Student: What surface of the target does this binder cover?

Tutor: A patch of beta strands and adjoining loops on a PARP-type domain-containing protein from a Candidatus Rokubacteria bacterium. All structures and binding effects here are computed predictions, not laboratory measurements.

Student: The target sequence is: MDEDVARQLIHQKLHEGRLPRSRAVDIWVAPGDGQVCDGCGTAIARKQQIVWGIATRDRTSLQFHEDCFQIWDAERLVLAPREPDGGKSPA

The starting binder, a nanobody, is: EVQLVESGGGLVQPGGSLRLSCAASGRTSSTIVLGWFRQAPGKGRELVASIVVSSDDTYYPDSVEGRFTISRDNAKRMVYLQMNSLRAEDTAVYYCAAGVELPSGGVDTYWGQGTQVTVSS

Folding the sequences together gives this model.
Amino acid sequence: MDEDVARQLIHQKLHEGRLPRSRAVDIWVAPGDGQVCDGCGTAIARKQQIVWGIATRDRTSLQFHEDCFQIWDAERLVLAPREPDGGKSPA
Amino acid sequence: EVQLVESGGGLVQPGGSLRLSCAASGRTSSTIVLGWFRQAPGKGRELVASIVVSSDDTYYPDSVEGRFTISRDNAKRMVYLQMNSLRAEDTAVYYCAAGVELPSGGVDTYWGQGTQVTVSS
Repeated sequence: MDEDVARQLIHQKLHEGRLPRSRAVDIWVAPGDGQVCDGCGTAIARKQQIVWGIATRDRTSLQFHEDCFQIWDAERLVLAPREPDGGKSPA
Repeated sequence: EVQLVESGGGLVQPGGSLRLSCAASGRTSSTIVLGWFRQAPGKGRELVASIVVSSDDTYYPDSVEGRFTISRDNAKRMVYLQMNSLRAEDTAVYYCAAGVELPSGGVDTYWGQGTQVTVSS
């Protein structure tokens, strides 16, 4: 997957509320075995790394390509504040 | 160098309960999370329960929330998964896992051999 395409998809999902904005805890890393990436939607192959995590506020289980995890983690932090009911942050 | 050995899998009817156990050995001092994953036929592994070593905070995906409970006995180096109200879709190989912080600052995952859980009438 082209990194620019993956970034666009992840940004769109964050904007639409289809990915959580809270930080991930409980991080696990291993080789993939065909799981579907929550970021870009493509399979995570055995030659690639999968990152699992739990979004703190949503309690949502997440799985990403390693690159997609990095993109998601960066994009969630720099997203402009949304309307007050959706703009809650940890501080 | 964490070694994990699961036990307690088996055949159980829908609505039944089962308790999985995991014995941890080896170098466990760098372990930051303990957890249970499962893998159904034709699917990749998925997280079903975890516990953060420093705080004992637990996490569960929606599919098992309220039915599964992870716990541990640090003195015995044991991790447990209590599974209640089992359903056919819970049929899978269940793996104990340890998330280990590496000196480089990364995280690596160690796995047990897996134990089969089959929920069938």

How do we compare mutants?

Tutor: Each is built on and compared with the template, the best design so far. Numbering is sequential along each chain, with no antibody scheme.

Student: Binder Asp56, in CDR2, has no stable contact with the target. Is it correct to say that Asp56→Gly outperforms the template?

Tutor: No, predicted performance is on par. Glycine makes no lasting contact either, and the template stays.

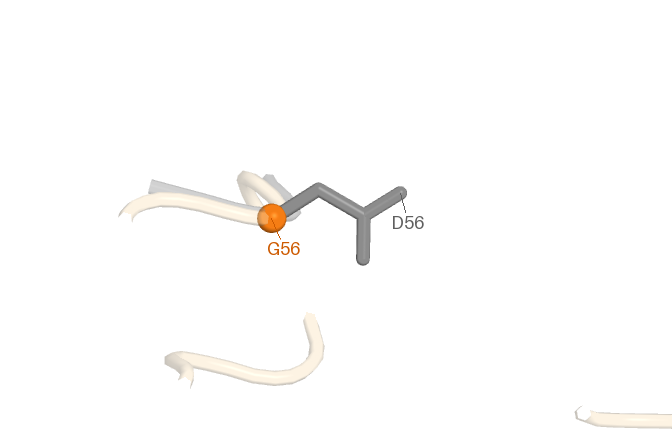
Asp56→Gly, with the old side chain gray and the new orange; target residues, blue in these close-ups, are too distant to appear here. In every panel, a dashed line is a polar contact in that particular model; the discussion ignores those that don't recur across predictions.

Student: Binder Asp108, in CDR3, grazes target Val29. Should I expect Asp108→Glu to leave binding intact, or change it?

Tutor: Expect it to stay intact. The longer acid also just brushes Val29, so we keep aspartate.

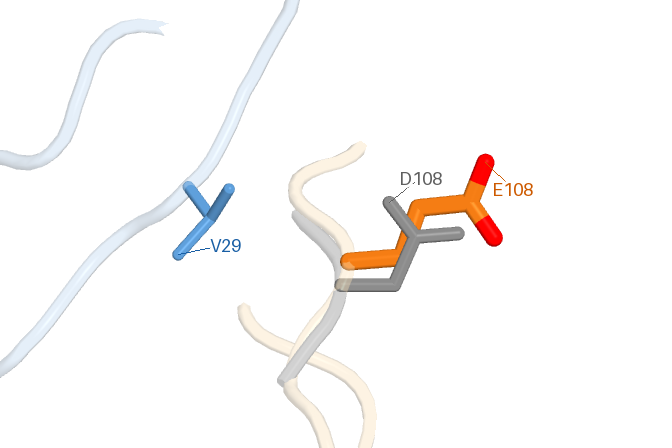
Asp108→Glu beside target Val29.

Student: Binder Gly35, in CDR1, lightly touches target Trp28. Does Gly35→Lys sacrifice binding strength?

Tutor: Yes, predicted strength falls sharply, and the mutant cannot be placed reliably on the target. There is probably no room for a long side chain beside Trp28.

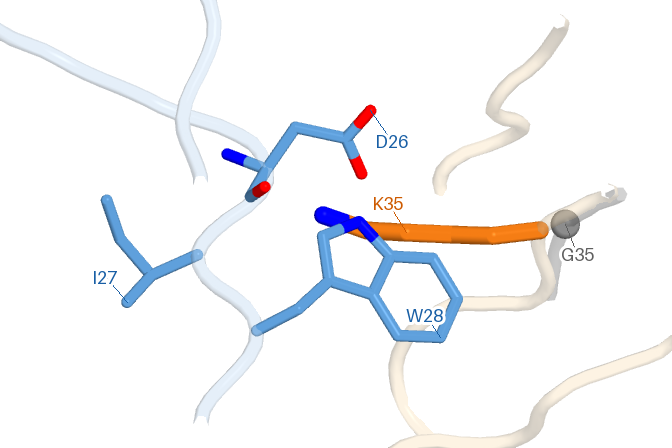
Gly35→Lys overlaid on the template's pose, with target Asp26, Ile27 and Trp28.

Student: Binder Thr109, in CDR3, rests against target Trp28 and hydrogen-bonds to the backbone of Val29. What is the net effect of Thr109→Asp?

Tutor: A net loss in predicted binding, with no dependable arrangement of the complex. Aspartate lacks threonine's methyl group, and its charge may be costly to bury against the ring.

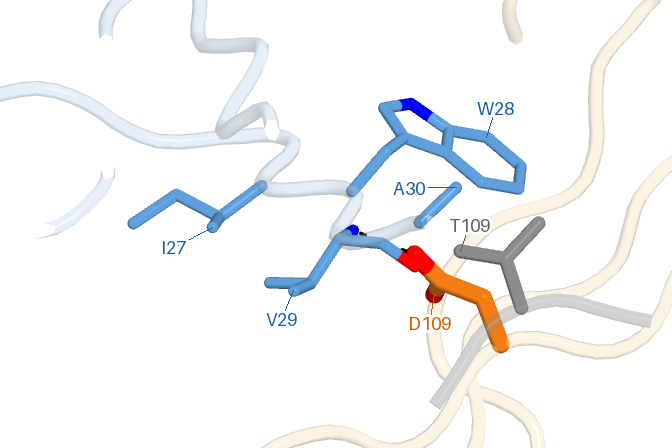
Thr109→Asp with target Ile27, Trp28, Val29 and Ala30.

Student: Binder Ser50, in CDR2, hydrogen-bonds to target Asp26. Would you expect Ser50→Phe to loosen the hold?

Tutor: Yes, the modelled hold loosens, and the binder's position becomes uncertain. Phenylalanine cannot make that bond, and its ring may crowd the acid.

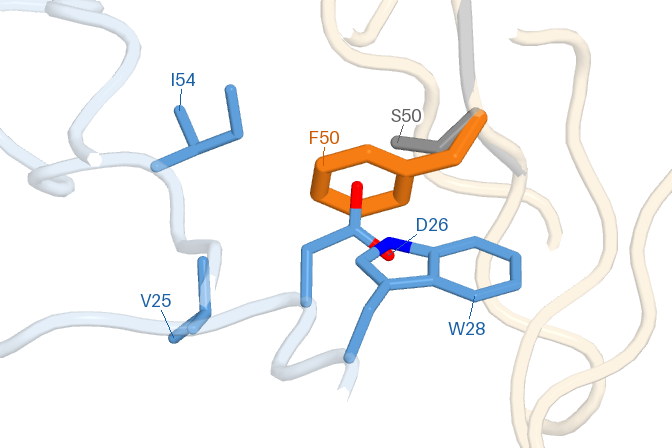
Ser50→Phe overlaid on the template's pose, with target Val25, Asp26, Trp28 and Ile54.

Student: Binder Val33, in CDR1, lies against target Trp28, which Gly99 in CDR3 only skims. Is binding gained or reduced with Val33→Leu + Gly99→Ile?

Tutor: Reduced, in the prediction, and no clear binding mode emerges. Extra bulk near Trp28 is a plausible cause, though neither substitution can be singled out.

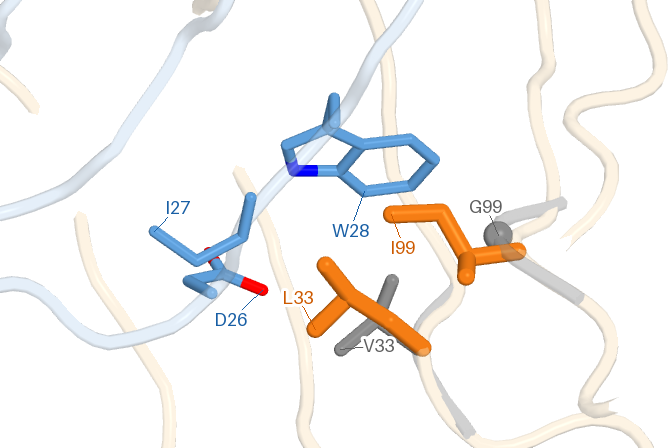
Val33→Leu + Gly99→Ile overlaid on the template's pose, with target Asp26, Ile27 and Trp28.

Student: Binder Val107, in CDR3, brushes target Ile27 and Val29. Does Val107→Thr outperform the template?

Tutor: Yes, it is predicted to, and it becomes the template. Threonine lightly touches those residues and Trp28. A hydroxyl may suit this position, but such faint contacts hardly explain the gain.

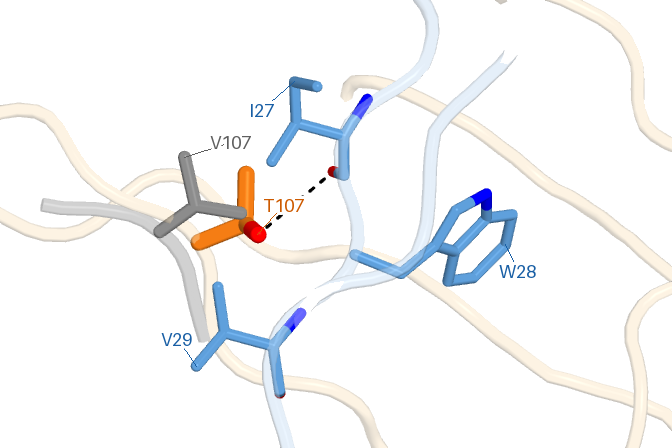
Val107→Thr with target Ile27, Trp28 and Val29.

Student: Binder Val52, in CDR2, makes no consistent target contact. Will Val52→Arg leave binding intact, or change it?

Tutor: The predicted change is large and for the better. Arginine forms a salt bridge with target Asp26, while binder Ser50 loses its hydrogen bond to that acid. Reaching Asp26 with a positive charge apparently more than repays the loss. Arg52 joins the template.

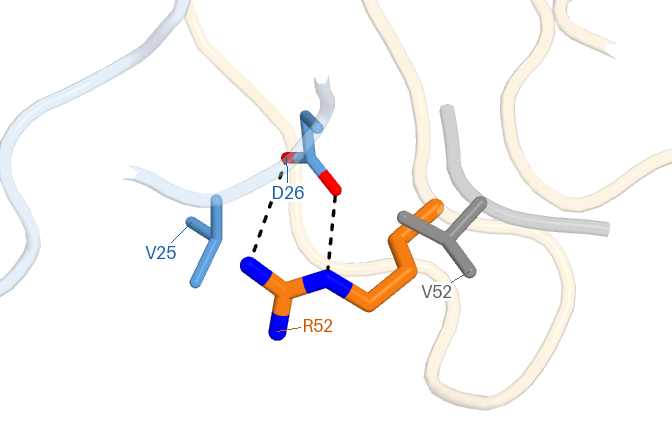
Val52→Arg with target Val25 and Asp26.

Student: Binder Ala97, in CDR3, sits against target Trp28. Does Ala97→Ile cost binding strength?

Tutor: Yes, the computed cost is large, and no trustworthy complex results. Alanine probably fills the available space already.

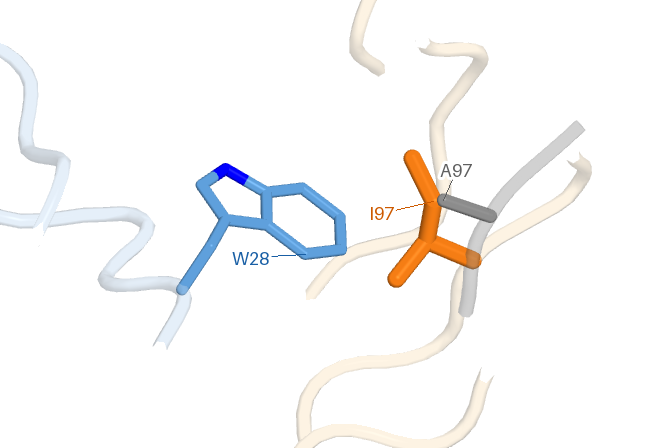
Ala97→Ile beside target Trp28.

Student: Binder Val33 now contacts target Asp26 and Trp28, while Thr109 still meets Trp28 and bonds to Val29's backbone. What is the net effect of Val33→Pro + Thr109→Asp?

Tutor: A large predicted loss, with the binding geometry unresolved. Thr109→Asp was unfavorable alone on an earlier template. Proline may also distort CDR1, but its share is unknown.

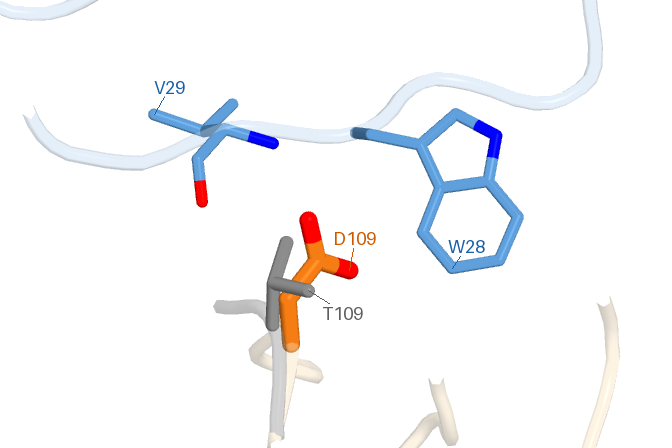
Thr109→Asp from the double mutant, overlaid on the template's pose, with target Trp28 and Val29.

Student: Would Val33→Trp alone, at that same contact with target Asp26 and Trp28, loosen the hold?

Tutor: Yes, the expected hold is far looser, and the binder has no convincing placement. Tryptophan is probably too large for a spot that suits compact valine.

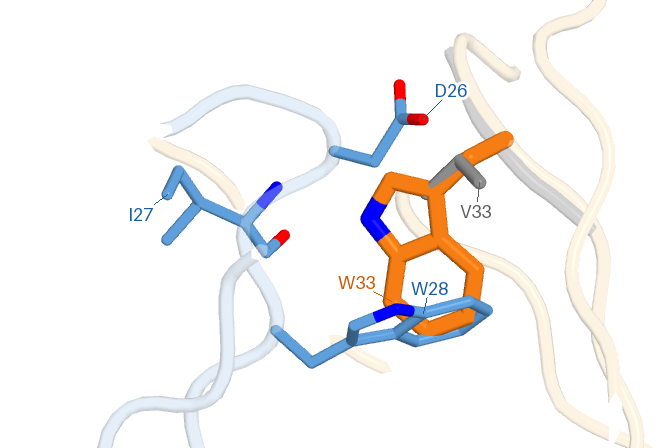
Val33→Trp overlaid on the template's pose, with target Asp26, Ile27 and Trp28.

Student: Binder Gly35 and Gly99 both graze target Trp28. Is binding gained or reduced with Gly35→Phe + Gly99→Ser?

Tutor: Predicted binding is greatly reduced, leaving no reliable contacts to read. Crowding at position 35 would fit the lysine result, although this pair does not separate the substitutions.

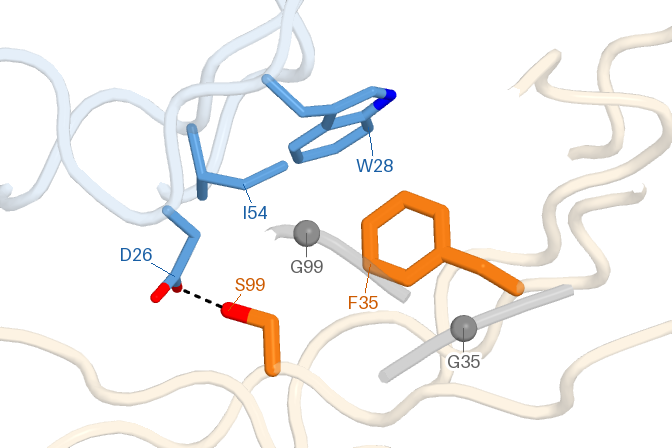
Gly35→Phe + Gly99→Ser with target Asp26, Trp28 and Ile54.

Student: Binder Val33 leans on target Asp26 and Trp28, and Thr58 in CDR2 just reaches target Arg59. Is it fair to say that Val33→Asn + Thr58→Asp outperforms the template?

Tutor: No, it is predicted to underperform. Asn33 keeps both contacts and hydrogen-bonds to the backbone of target Ile27, Asp58 bonds through its backbone to Arg59, and binder Ser50 regains its bond to Asp26. These contacts do not explain the loss; stripping water from the new polar groups may cost more than the bonds return.

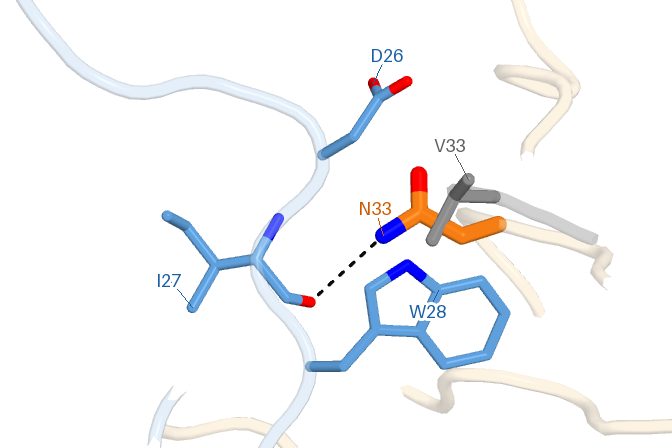
Val33→Asn from the double mutant, with target Asp26, Ile27 and Trp28.

Student: Binder Ser55, in CDR2, has no lasting target contact, and Gly99 skims target Trp28. Should I expect Ser55→Thr + Gly99→Ser to change binding?

Tutor: Yes, predicted binding improves, and both enter the template. Ser99 rests on Trp28 and hydrogen-bonds to the backbone of target Ile27, while Thr55 finds no steady partner. That points to serine, though neither appears alone. It also suggests that phenylalanine was the trouble in Gly35→Phe + Gly99→Ser.

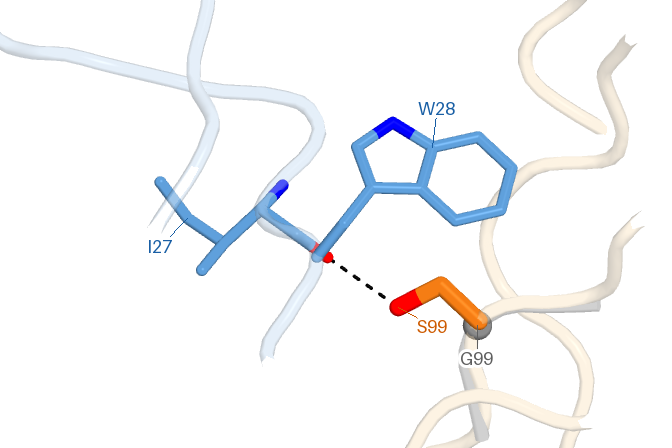
Gly99→Ser from the double mutant, with target Ile27 and Trp28.

Student: Binder Ala97 still sits against target Trp28. Does Ala97→Trp sacrifice strength?

Tutor: Yes, much of the predicted strength goes, along with any well-defined docking position. As with isoleucine, the space seems too tight.

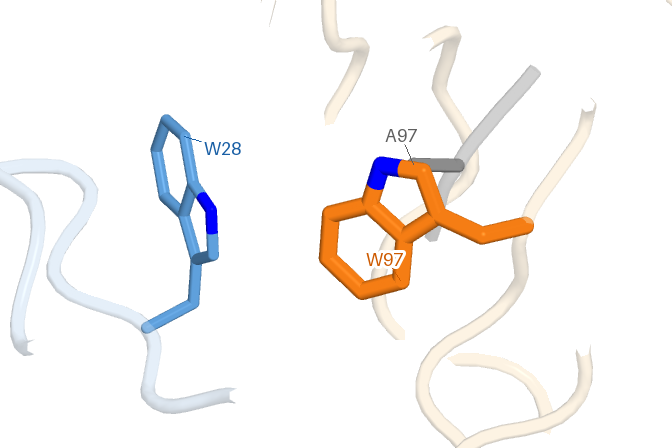
Ala97→Trp beside target Trp28.

Student: Binder Val33 contacts target Asp26 and Trp28. Binder Thr109 touches Trp28 and now bonds to Val29's backbone through both side chain and backbone. What is the net effect of Val33→Met + Thr109→Ile?

Tutor: A large loss in computed binding. Met33 keeps valine's partners, and Ile109 lies against Trp28 and Val29 without either hydrogen bond. Elsewhere, target Arg59 loses a salt bridge to binder Asp57 and a bond to Thr58's backbone, and binder Tyr59 leaves target Thr60. The binder may have shifted, through either substitution or both.

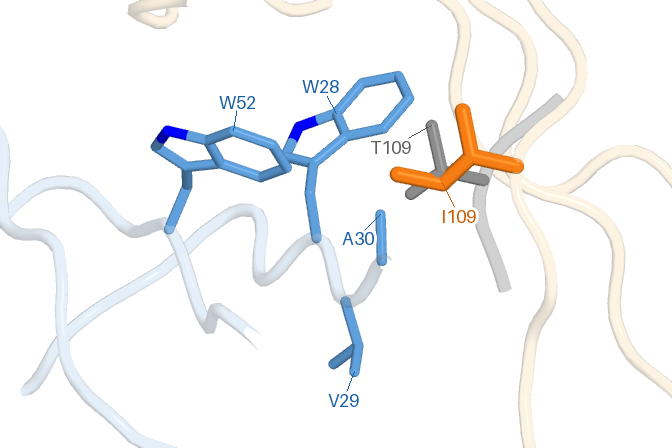
Thr109→Ile from the double mutant, with target Trp28, Val29, Ala30 and Trp52.

Student: Would Thr109→Tyr alone, replacing that same partner of target Trp28 and Val29, loosen the hold?

Tutor: Yes, the modelled hold loosens. Tyrosine touches both residues but loses the hydrogen bonds. Binder Ser99 also loses its bond to target Ile27, and Thr107 its packing against Val29, so the ring probably nudges CDR3 out of place.

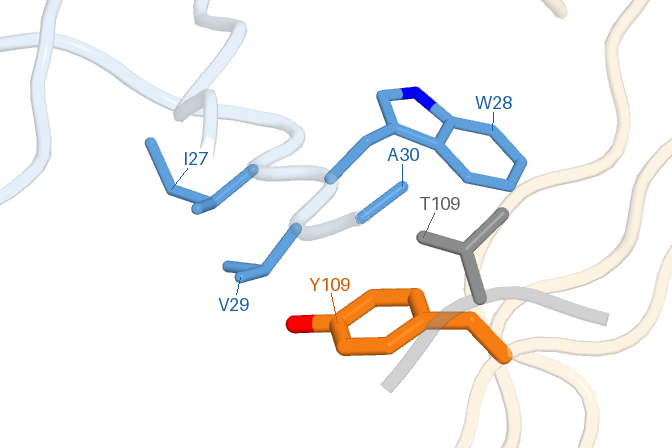
Thr109→Tyr with target Ile27, Trp28, Val29 and Ala30.

Student: Which design is best overall?

Tutor: The one carrying Val52→Arg + Ser55→Thr + Gly99→Ser + Val107→Thr, predicted to bind far better than the start. Its sequence is: EVQLVESGGGLVQPGGSLRLSCAASGRTSSTIVLGWFRQAPGKGRELVASIRVSTDDTYYPDSVEGRFTISRDNAKRMVYLQMNSLRAEDTAVYYCAASVELPSGGTDTYWGQGTQVTVSS

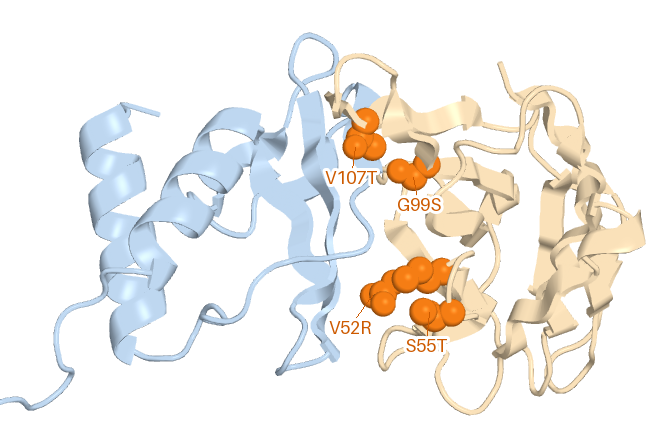
The final complex, with the target pale blue, the binder pale orange and side chains that differ from the start as orange spheres.

Student: So what does this target want from a binder?

Tutor: The predictions favor a close fit around target Trp28, supplied by binder Val33, Phe37, Leu47, Ala97, Ser99 and Thr109. They favor small hydroxyl side chains in CDR3: Ser99 and Thr109 bond to the backbone of target Ile27 and Val29, with Thr107 alongside. They also favor arginine at binder position 52, pairing with target Asp26.

Around that core, binder Asp57 and Thr58 engage target Arg59, and binder Tyr59 covers target Ile54 and bonds to Ser61. In the framework, Trp111 meets target Ala30 and Trp52, while Gln39 and Arg45 bond to target Asp33 and Gln35. No mutant isolates what these outer contacts are worth.

The predictions argue against bulk at binder positions 33, 35, 50 and 97, and against trading Thr109 for an acid or a large ring. Near Trp28, they favor keeping the small residues small.